# Fitting an antibody to the serine phosphorylation site of HPr

How does an antibody cover exposed hydrophobic side chains while satisfying the hydroxyls and charges beside them? That is the problem at the serine phosphorylation site of the bacterial phosphocarrier protein HPr. Every structure here is a computed model, and every binding outcome a prediction.

Target: MEKEIIVKSTTGLHASLAVKIVQTASKYAVEIELHYQDKVVDLKSILGLMSLAIPQGQNVRIVATGKNAEAAINDIAAILE

Starting Fv: VH: QVQLQESGPGLVKPSETLSLTCTVSGFSYRFRIIHWVRQAPGKGLEWLGVIDSNGNTKYNTPFTSRLTISVDTSKNQFSLKLSSVTAADTAVYYCARELFVSLGHWGQGTLVTVSS VL: EIVLTQSPDFQSVTPKEKVTITCRASQSEFQFLHWYQQKPDQSPKLLIKHVSELESGIPSRFSGSGSGTDFTLTINSLEAEDAATYYCQQYGISSLTFGQGTKLEIK

In silico complex, binder last:
């Protein structure tokens, strides 16, 4: 299951947003990752998310596998939009 | 059956470099996040740093000048190097796996003694 | 740096009593708090994650609570096997730190 999303947060992907993403992703028993350019990052990792610098307006792809993948993707999309 | 095993020399001379390896197995999840934590005899737990399988790192501030953590993904090995050791670096060294921001799997630890 | 101060450092307790261990953070800019149990000559064992969520396989006599800078680990009706050192641990964007530990012994 996957969805392309434009990062609309005014500061892009940053520290407080990364925490919210990790907390939200951790509610689901899924594998869930973010693809940006040539990079793939685990959305259940503070370290991974903080290592990215994704500006506002950039396109990312959220990929999840597991029983509740669509719900997980939709919740992450709501945070990024 | 996640397993972590620390290995390395148990004795290191002062001023030399302490080198340890954490060999991991049993992970079904492709992202691996490994912390290093140490415990001096009779003392509490001290976090040293973290690395992921992409090589991103973060170190505890007191160790930033002496500590290097690295990964060899082809061997499922995570390594720690601590330079310029003193007796204060004598401790049991653990590697621990992070999943969902908590450290649920730990190696059994390896004692490293810094002595002449 | 976030310093976690546990209380007490040491406590001698009687089986079946309720035991409370506190953890106070010097500031609240962290996002996750966990508790670990460590028995002599063993690795730490994750006990409670995210303040109050019991790790799988941990007895229900353990519980956690708190918010802000003040957190509590409670053992309802202590058992002899609970003799150990307990650590709180915070994890946030800038750091990961452990409390200094609380050692429980059984009378």
């Amino acid at each position: 299951m996957e969805k392309e999303i434009i990062v609309k947060s005014t500061t892009g992907l940053h520290a407080s947003l990364a925490v919210k993403i990790v907390q939200t992703a951790s509610k689901y028993a899924v594998e869930i990752e973010l693809h940006y350019q040539d990079k793939v990052v685990d959305l259940k990792s503070i370290l991974g998310l903080m290592s990215l610098a994704i500006p506002q307006g950039q396109n990312v792809r959220i990929v999840a596998t597991g029983k509740n993948a669509e719900a997980a993707i939709n919740d992450i999309a709501a945070i990024l939009e | 059956q996640v397993q972590l095993q620390e290995s390395g020399p148990g004795l290191v001379k002062p001023s030399e470099t302490l080198s340890l390896t954490c060999t991991v197995s049993g992970f079904s999840y492709r992202f691996r996040i490994i912390h290093w934590v140490r415990q001096a005899p009779g003392k509490g737990l001290e976090w040293l740093g973290v690395i992921d399988s992409n090589g991103n790192t973060k170190y505890n501030t007191p160790f930033t000048s002496r500590l290097t953590i690295s990964v060899d993904t082809s061997k499922n090995q995570f390594s720690l190097k601590l330079s310029s050791v003193t007796a204060a670096d004598t401790a049991v060294y653990y590697c621990a796996r992070e999943l969902f921001v908590s450290l649920g799997h730990w190696g059994q630890g390896t004692l490293v003694t810094v002595s002449s | 740096e976030i310093v976690l101060t546990q209380s007490p450092d040491f406590q001698s307790v009687t089986p079946k009593e309720k035991v409370t261990i506190t953890c106070r953070a010097s500031q609240s800019e962290f996002q996750f708090l966990h508790w670990y149990q460590q028995k002599p000559d063993q690795s730490p064992k994750l006990l409670i994650k995210h303040v109050s969520e019991l790790e799988s396989g941990i007895p229900s006599r353990f519980s956690g609570s708190g918010s802000g800078t003040d957190f509590t680990l409670t053992i309802n009706s202590l058992e002899a096997e609970d003799a150990a050192t307990y650590y709180c641990q915070q994890y946030g964007i800038s750091s990961l730190t452990f409390g200094q530990g609380t050692k429980l012994e059984i009378k």

Binder residues are marked HC (heavy chain) or LC (light chain), and unmarked residues are the target's. Numbering is sequential along each chain.

Initially, HC Val50, HC Asp52 and HC Asn56 surround Leu47, while HC Val101 and LC Phe32 meet Ile46. HC Arg30 forms a salt bridge with Glu33. This design is our first running best.

## HC I33H, T57V and V101M

Would HC I33H, T57V and V101M mature affinity? No, predicted affinity erodes sharply. HC Ile33 and HC Thr57 originally graze Ser45 and Leu47, and HC Val101 meets Ile46. Histidine and methionine may crowd this stretch, but the mutant has no reliable pose to inspect.

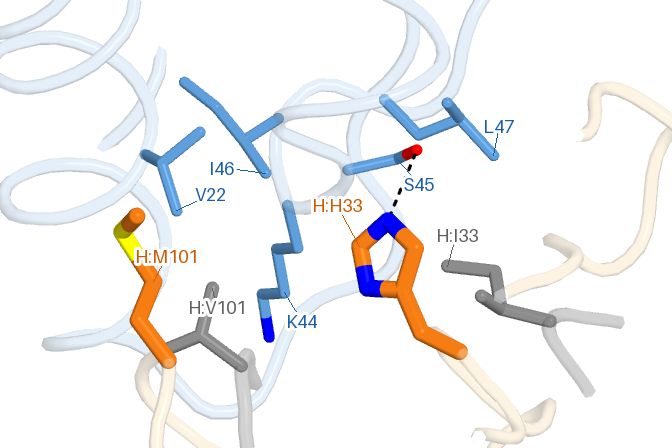
HC V101M and I33H near Ser45 and Ile46, with old side chains gray, new ones orange and target residues blue. These views use one predicted model apiece and draw its polar contacts as dashes; the text goes by what most predictions agree on, which may be fewer bonds.

## HC Y29K, D52Y and F100Y

Would dropping HC Y29K, D52Y and F100Y mean missing a better binder? No, predicted binding declines steeply. Lysine removes the tyrosine that hydrogen-bonds to Asp42, and larger residues replace those against Leu47 and Lys44. No convincing pose emerges to separate these effects.

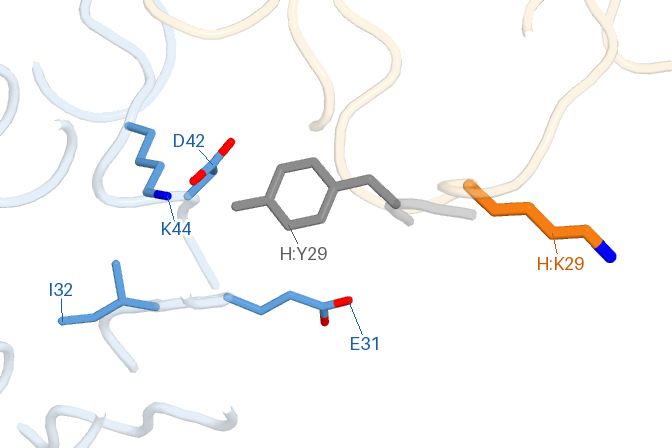
HC Y29K laid onto the earlier pose, near Glu31 and Asp42.

## HC Y29S with LC Q31S and L96S

Which way does binding move with HC Y29S, LC Q31S and LC L96S? It is predicted to stay about level. HC Ser29 gives up the Asp42 hydrogen bond, LC Ser31 still meets Val19, and LC position 96 still lacks a steady partner. LC Phe32 loses Ile46. The Asp42 bond therefore looks dispensable, though the running best is unchanged.

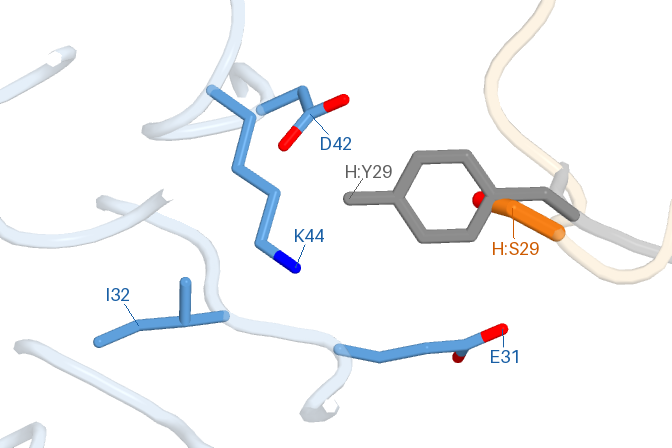
HC Y29S near Glu31 and Asp42.

## HC Y29F, D52F and T57H

Are HC Y29F, D52F and T57H affinity-maturing? No, modelled affinity falls a long way, and the pose is uncertain. HC position 29 loses its hydroxyl, while two rings replace small residues beside Leu47. Leucine generally welcomes hydrophobic neighbours, but there may be no room here.

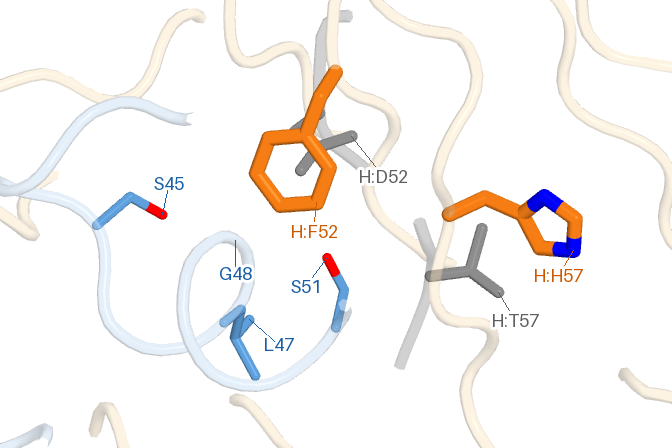
HC D52F and T57H near Leu47 and Ser51.

## HC I33Y and D52F with LC F32L

Would we regret discarding HC I33Y, HC D52F and LC F32L? No, computed binding is far weaker, with no dependable pose. LC Phe32 spans Val22, Gln23 and Ile46, a surface leucine may cover poorly. The new rings near Ser45 and Leu47 are equally suspect.

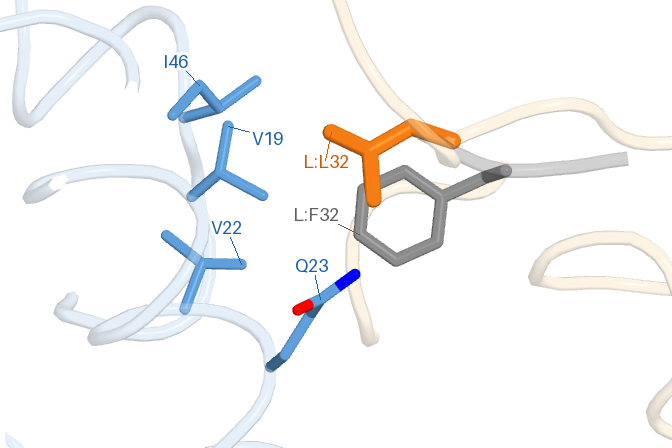
LC F32L near Val22, Gln23 and Ile46.

## HC S28T, N56Y and K58E

Where do HC S28T, N56Y and K58E take binding? Far downward, in the prediction. Of the original residues, only HC Asn56 sits firmly against the target, at Leu47. Added bulk there or the nearby charge reversal could be responsible, but the pose is unresolved.

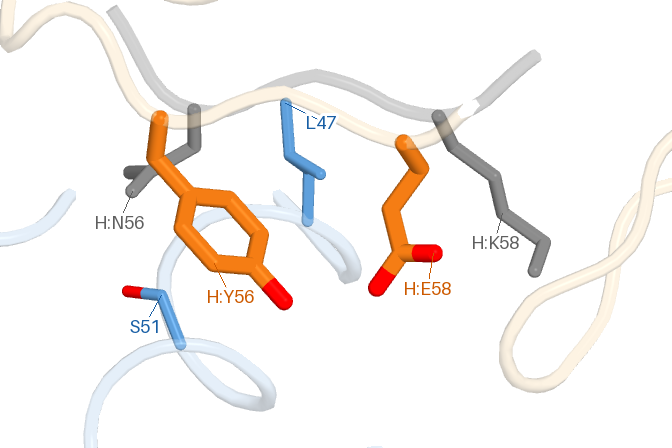
HC N56Y and K58E near Leu47 and Ser51.

## HC V50T with LC F32Y and I93Y

Do HC V50T, LC F32Y and LC I93Y mature affinity? No, expected affinity drops greatly, and no pose is trustworthy. Each adds a hydroxyl to a largely hydrophobic contact, including that of LC Ile93 with Ala15, Val19 and Met50. Burying unpaired hydroxyls is a plausible cost.

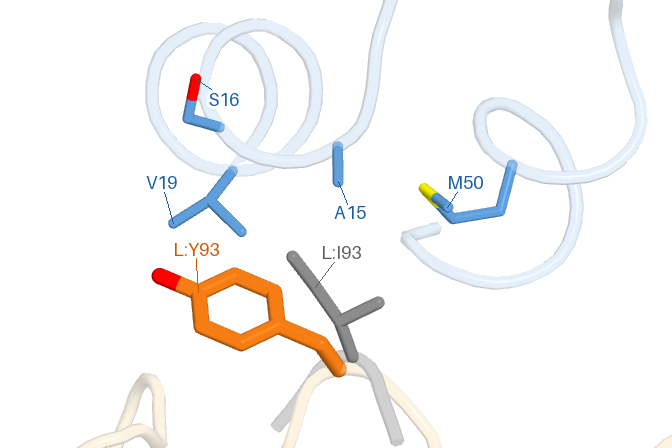
LC I93Y laid onto the earlier pose, near Ala15, Val19 and Met50.

## HC D52L, K58L and F100Y

Is the HC D52L, K58L and F100Y mutant worth keeping? No, predicted binding is much poorer, without a settled pose. Two charges near Leu47 become leucines, and the ring against Lys44 gains a hydroxyl. Simply offering Leu47 more hydrocarbon appears insufficient.

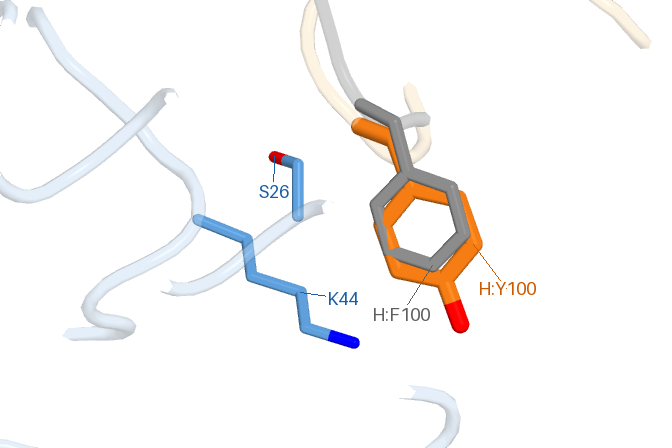
HC F100Y near Ser26 and Lys44.

## HC F31H, F100E and V101F

In which direction do HC F31H, F100E and V101F push binding? Neither, by prediction, so the running best stands. The pose shifts: HC His31 loses Glu33 and Val40 through Asp42, and the salt bridge breaks. Meanwhile, HC Glu100 trades Lys44 for Ser26, HC Phe101 adds Val19, Val22 and Gln23, and HC Asp52 hydrogen-bonds to Ser45. These gains may offset the losses on the strands.

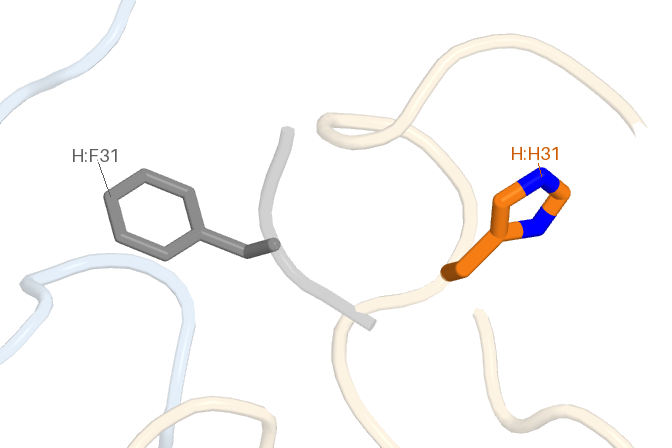
HC F31H, with the old binder laid onto the new pose and no target residue close enough to draw.

## HC D52K and V101L with LC I93Y

Would HC D52K, HC V101L and LC I93Y count as maturation? No, computed affinity erodes severely. Charge reverses beside Leu47, and the side chains facing Ile46 and Met50 grow. Without a credible pose, crowding remains a guess.

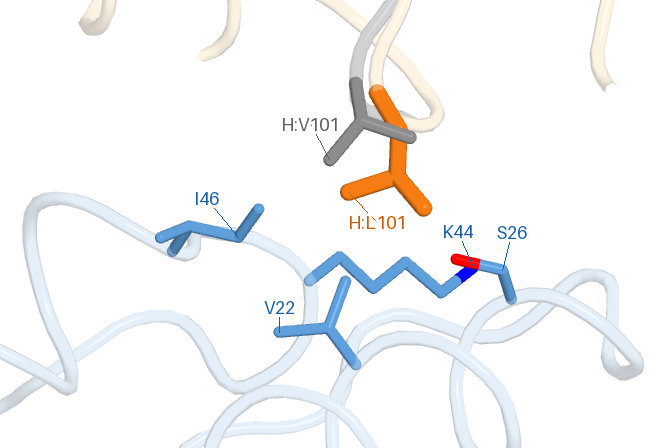
HC V101L laid onto the earlier pose, near Val22 and Ile46.

## HC S28N, F31N and I51F

If we drop HC S28N, F31N and I51F, do we lose a better binder? No, modelled binding is far worse, and placement is uncertain. Asparagine probably cannot cover the strands as HC Phe31 does, though the mutations at glancing contacts with Glu31 and Leu47 may also matter.

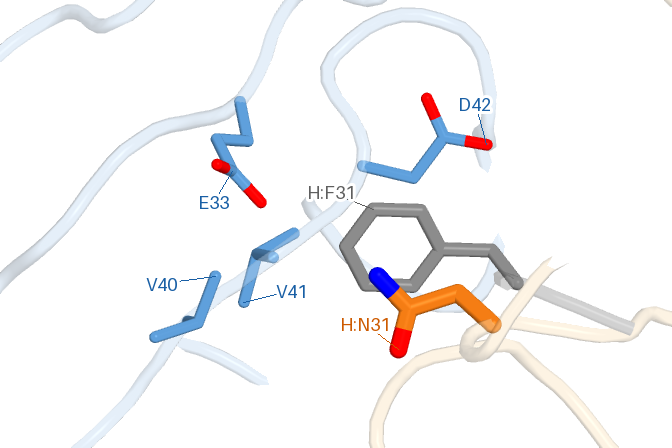
HC F31N laid onto the earlier pose, near Glu33, Val40 and Asp42.

## HC F31R and F100Q with LC F32A

How does binding respond to HC F31R, HC F100Q and LC F32A? It is predicted to deteriorate greatly, leaving no clear pose. Arginine might seem suited to Glu33 and Asp42, but removing the rings against the strands, Lys44 and Val22 together probably sacrifices too much packing.

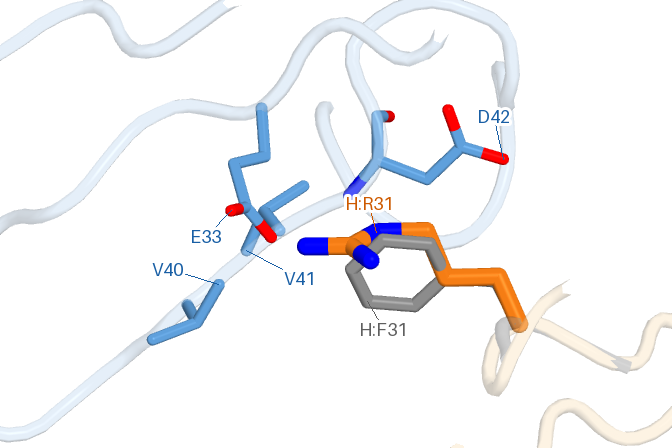
HC F31R laid onto the earlier pose, near Glu33 and Asp42.

## HC Y29S and N54Q with LC I93V

Does affinity mature with HC Y29S, HC N54Q and LC I93V? No, predicted affinity erodes. HC Ser29 hydrogen-bonds to Glu31 instead of Asp42, and HC Gln54 preserves the bond to Val40's backbone. LC Val93 exchanges Val19 for Ile46, which LC Phe32 loses. Looser helix packing may explain the decline.

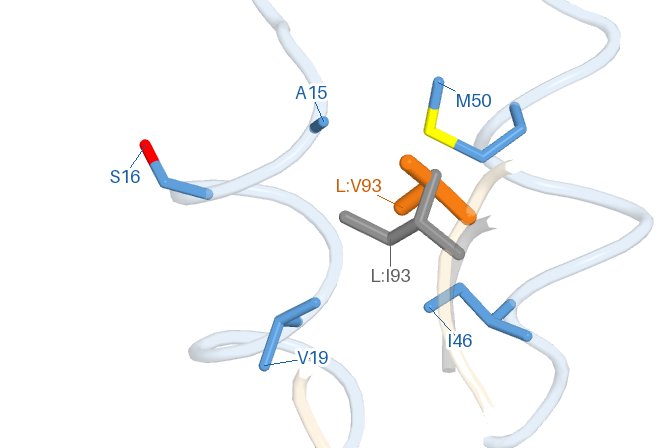
LC I93V near Ala15, Val19, Ile46 and Met50.

## HC Y29S and S102G with LC Q31S

Should HC Y29S, HC S102G and LC Q31S stay on the panel? No, expected binding declines. HC Ser29 loses Glu31 and Asp42, while LC Ser31 retains Val19. Both serines appear in an earlier neutral mutant, so suspicion falls on glycine loosening its loop. Contacts cannot confirm this, since HC position 102 makes no lasting ones.

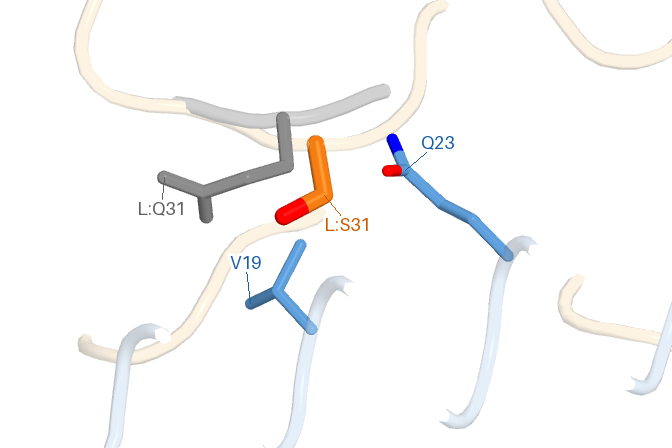
LC Q31S near Val19 and Gln23.

## HC I33P and D52S with LC F32W

Does binding rise or fall with HC I33P, HC D52S and LC F32W? It falls steeply in the model, which finds no reliable pose. Proline may distort the backbone near Ser45, serine may underfill the Leu47 contact, and tryptophan may overfill the space against Val22.

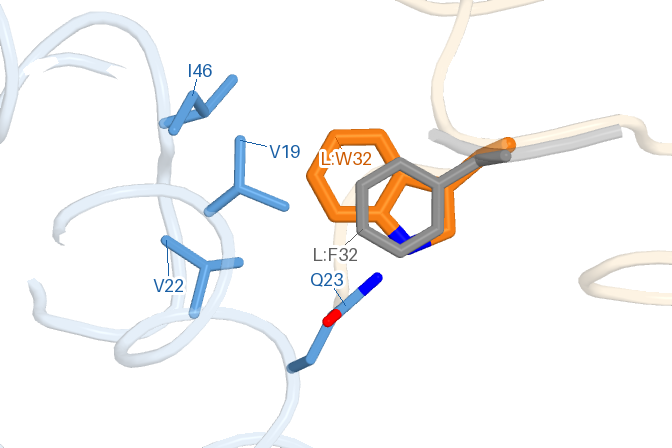
LC F32W near Val22, Gln23 and Ile46.

## HC N54Q and F100S with LC F30D

Would HC N54Q, HC F100S and LC F30D mature affinity? Yes, predicted affinity improves, and all three enter the running best. HC Gln54 keeps the Val40 backbone bond, and HC Ser100 only brushes Ser26 and Lys44. LC Asp30, unlike its predecessor, reaches Val19, as does LC Phe32, while LC Gln31 lets go. HC Val101 gains Val22. Shedding two rings may let the loops settle against the helix, but no mutation earns individual credit.

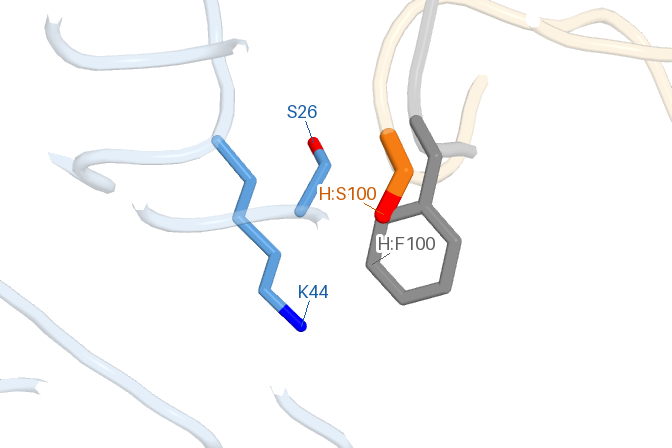
HC F100S near Ser26 and Lys44.

## HC Y29N, F31Y and Q54W

Would omitting HC Y29N, F31Y and Q54W cost us a better binder? No, computed binding is below the new running best. HC Trp54 keeps the Val40 bond and adds Lys39, but HC Asn29 disengages and HC Tyr31 retains only Asp42. The lost packing probably outweighs the gain.

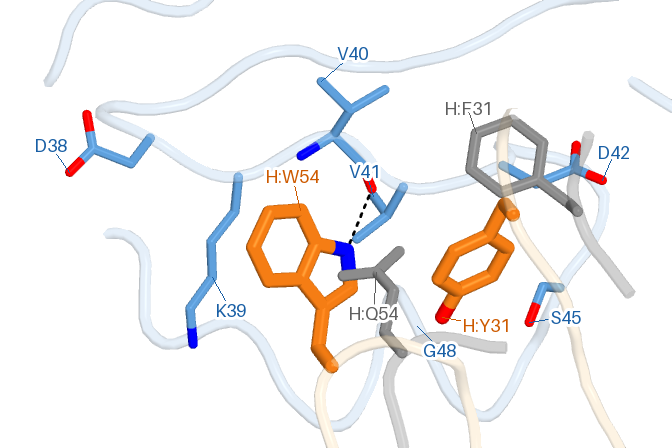
HC F31Y and Q54W near Lys39, Val40 and Asp42.

## HC I33D, G55E and V101T

Which way do HC I33D, G55E and V101T send binding? Upward, by prediction, making this the running best. HC Asp33 turns a glancing contact with Ser45 into a hydrogen bond, HC Thr101 keeps Ile46 but loses Val22, and HC Glu55 finds no steady partner. HC Asn56 gains Ser51, while the bonds to Asp42 and Val40 disappear. Pairing a carboxylate with serine plausibly helps, although no mutant isolates it.

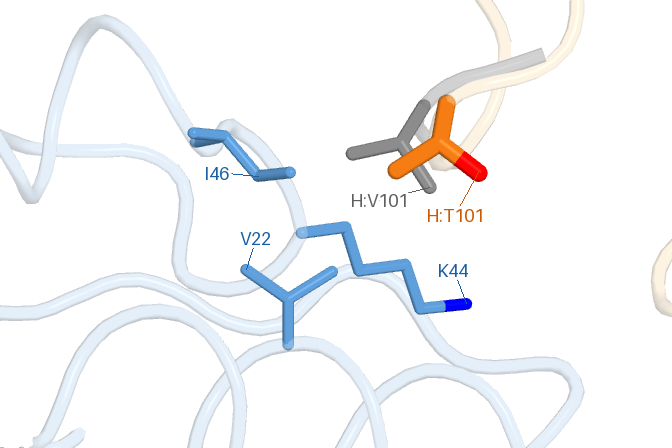
HC V101T near Val22, Lys44 and Ile46.

## What does this site ask of a binder?

The best design overall carries HC I33D, N54Q, G55E, F100S and V101T with LC F30D. It is predicted to bind better than the start, with moderate confidence in its interface.

Final Fv: VH: QVQLQESGPGLVKPSETLSLTCTVSGFSYRFRDIHWVRQAPGKGLEWLGVIDSQENTKYNTPFTSRLTISVDTSKNQFSLKLSSVTAADTAVYYCARELSTSLGHWGQGTLVTVSS VL: EIVLTQSPDFQSVTPKEKVTITCRASQSEDQFLHWYQQKPDQSPKLLIKHVSELESGIPSRFSGSGSGTDFTLTINSLEAEDAATYYCQQYGISSLTFGQGTKLEIK

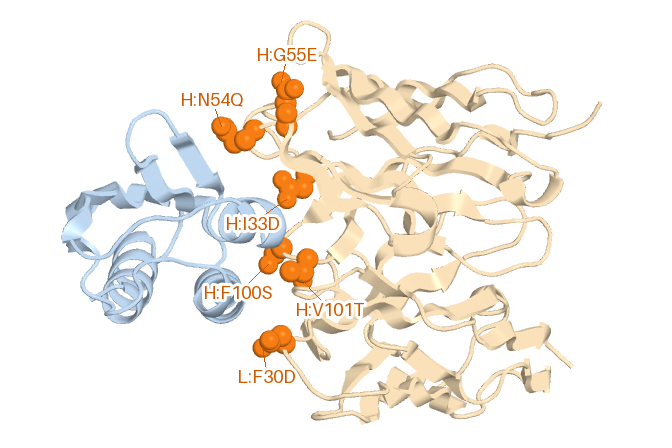
The final complex, with the target pale blue, the binder pale orange and mutated side chains as orange spheres.

The predictions favor hydrophobic cover for the helices: LC Phe32 against Val19, Val22, Gln23 and Ile46, and LC Ile93 against Val19 and Met50. They favor compact residues around Leu47 (HC Val50, HC Asp52 and HC Asn56), with HC Thr101 beside Ile46. On the strands, HC Phe31 lies across Glu33 and Asp42. Polar partners complete the interface: HC Asp33 for Ser45, HC Ser100 for Ser26 and HC Arg30 for Glu33. Hydrogen bonds to Asp42 and Val40 appear expendable.

The predictions discourage bulk around Leu47 and tyrosine at LC position 93. Every mutant replacing HC Asp52 or LC Phe32 fares far worse, although always alongside other mutations, so the models favor leaving both in place.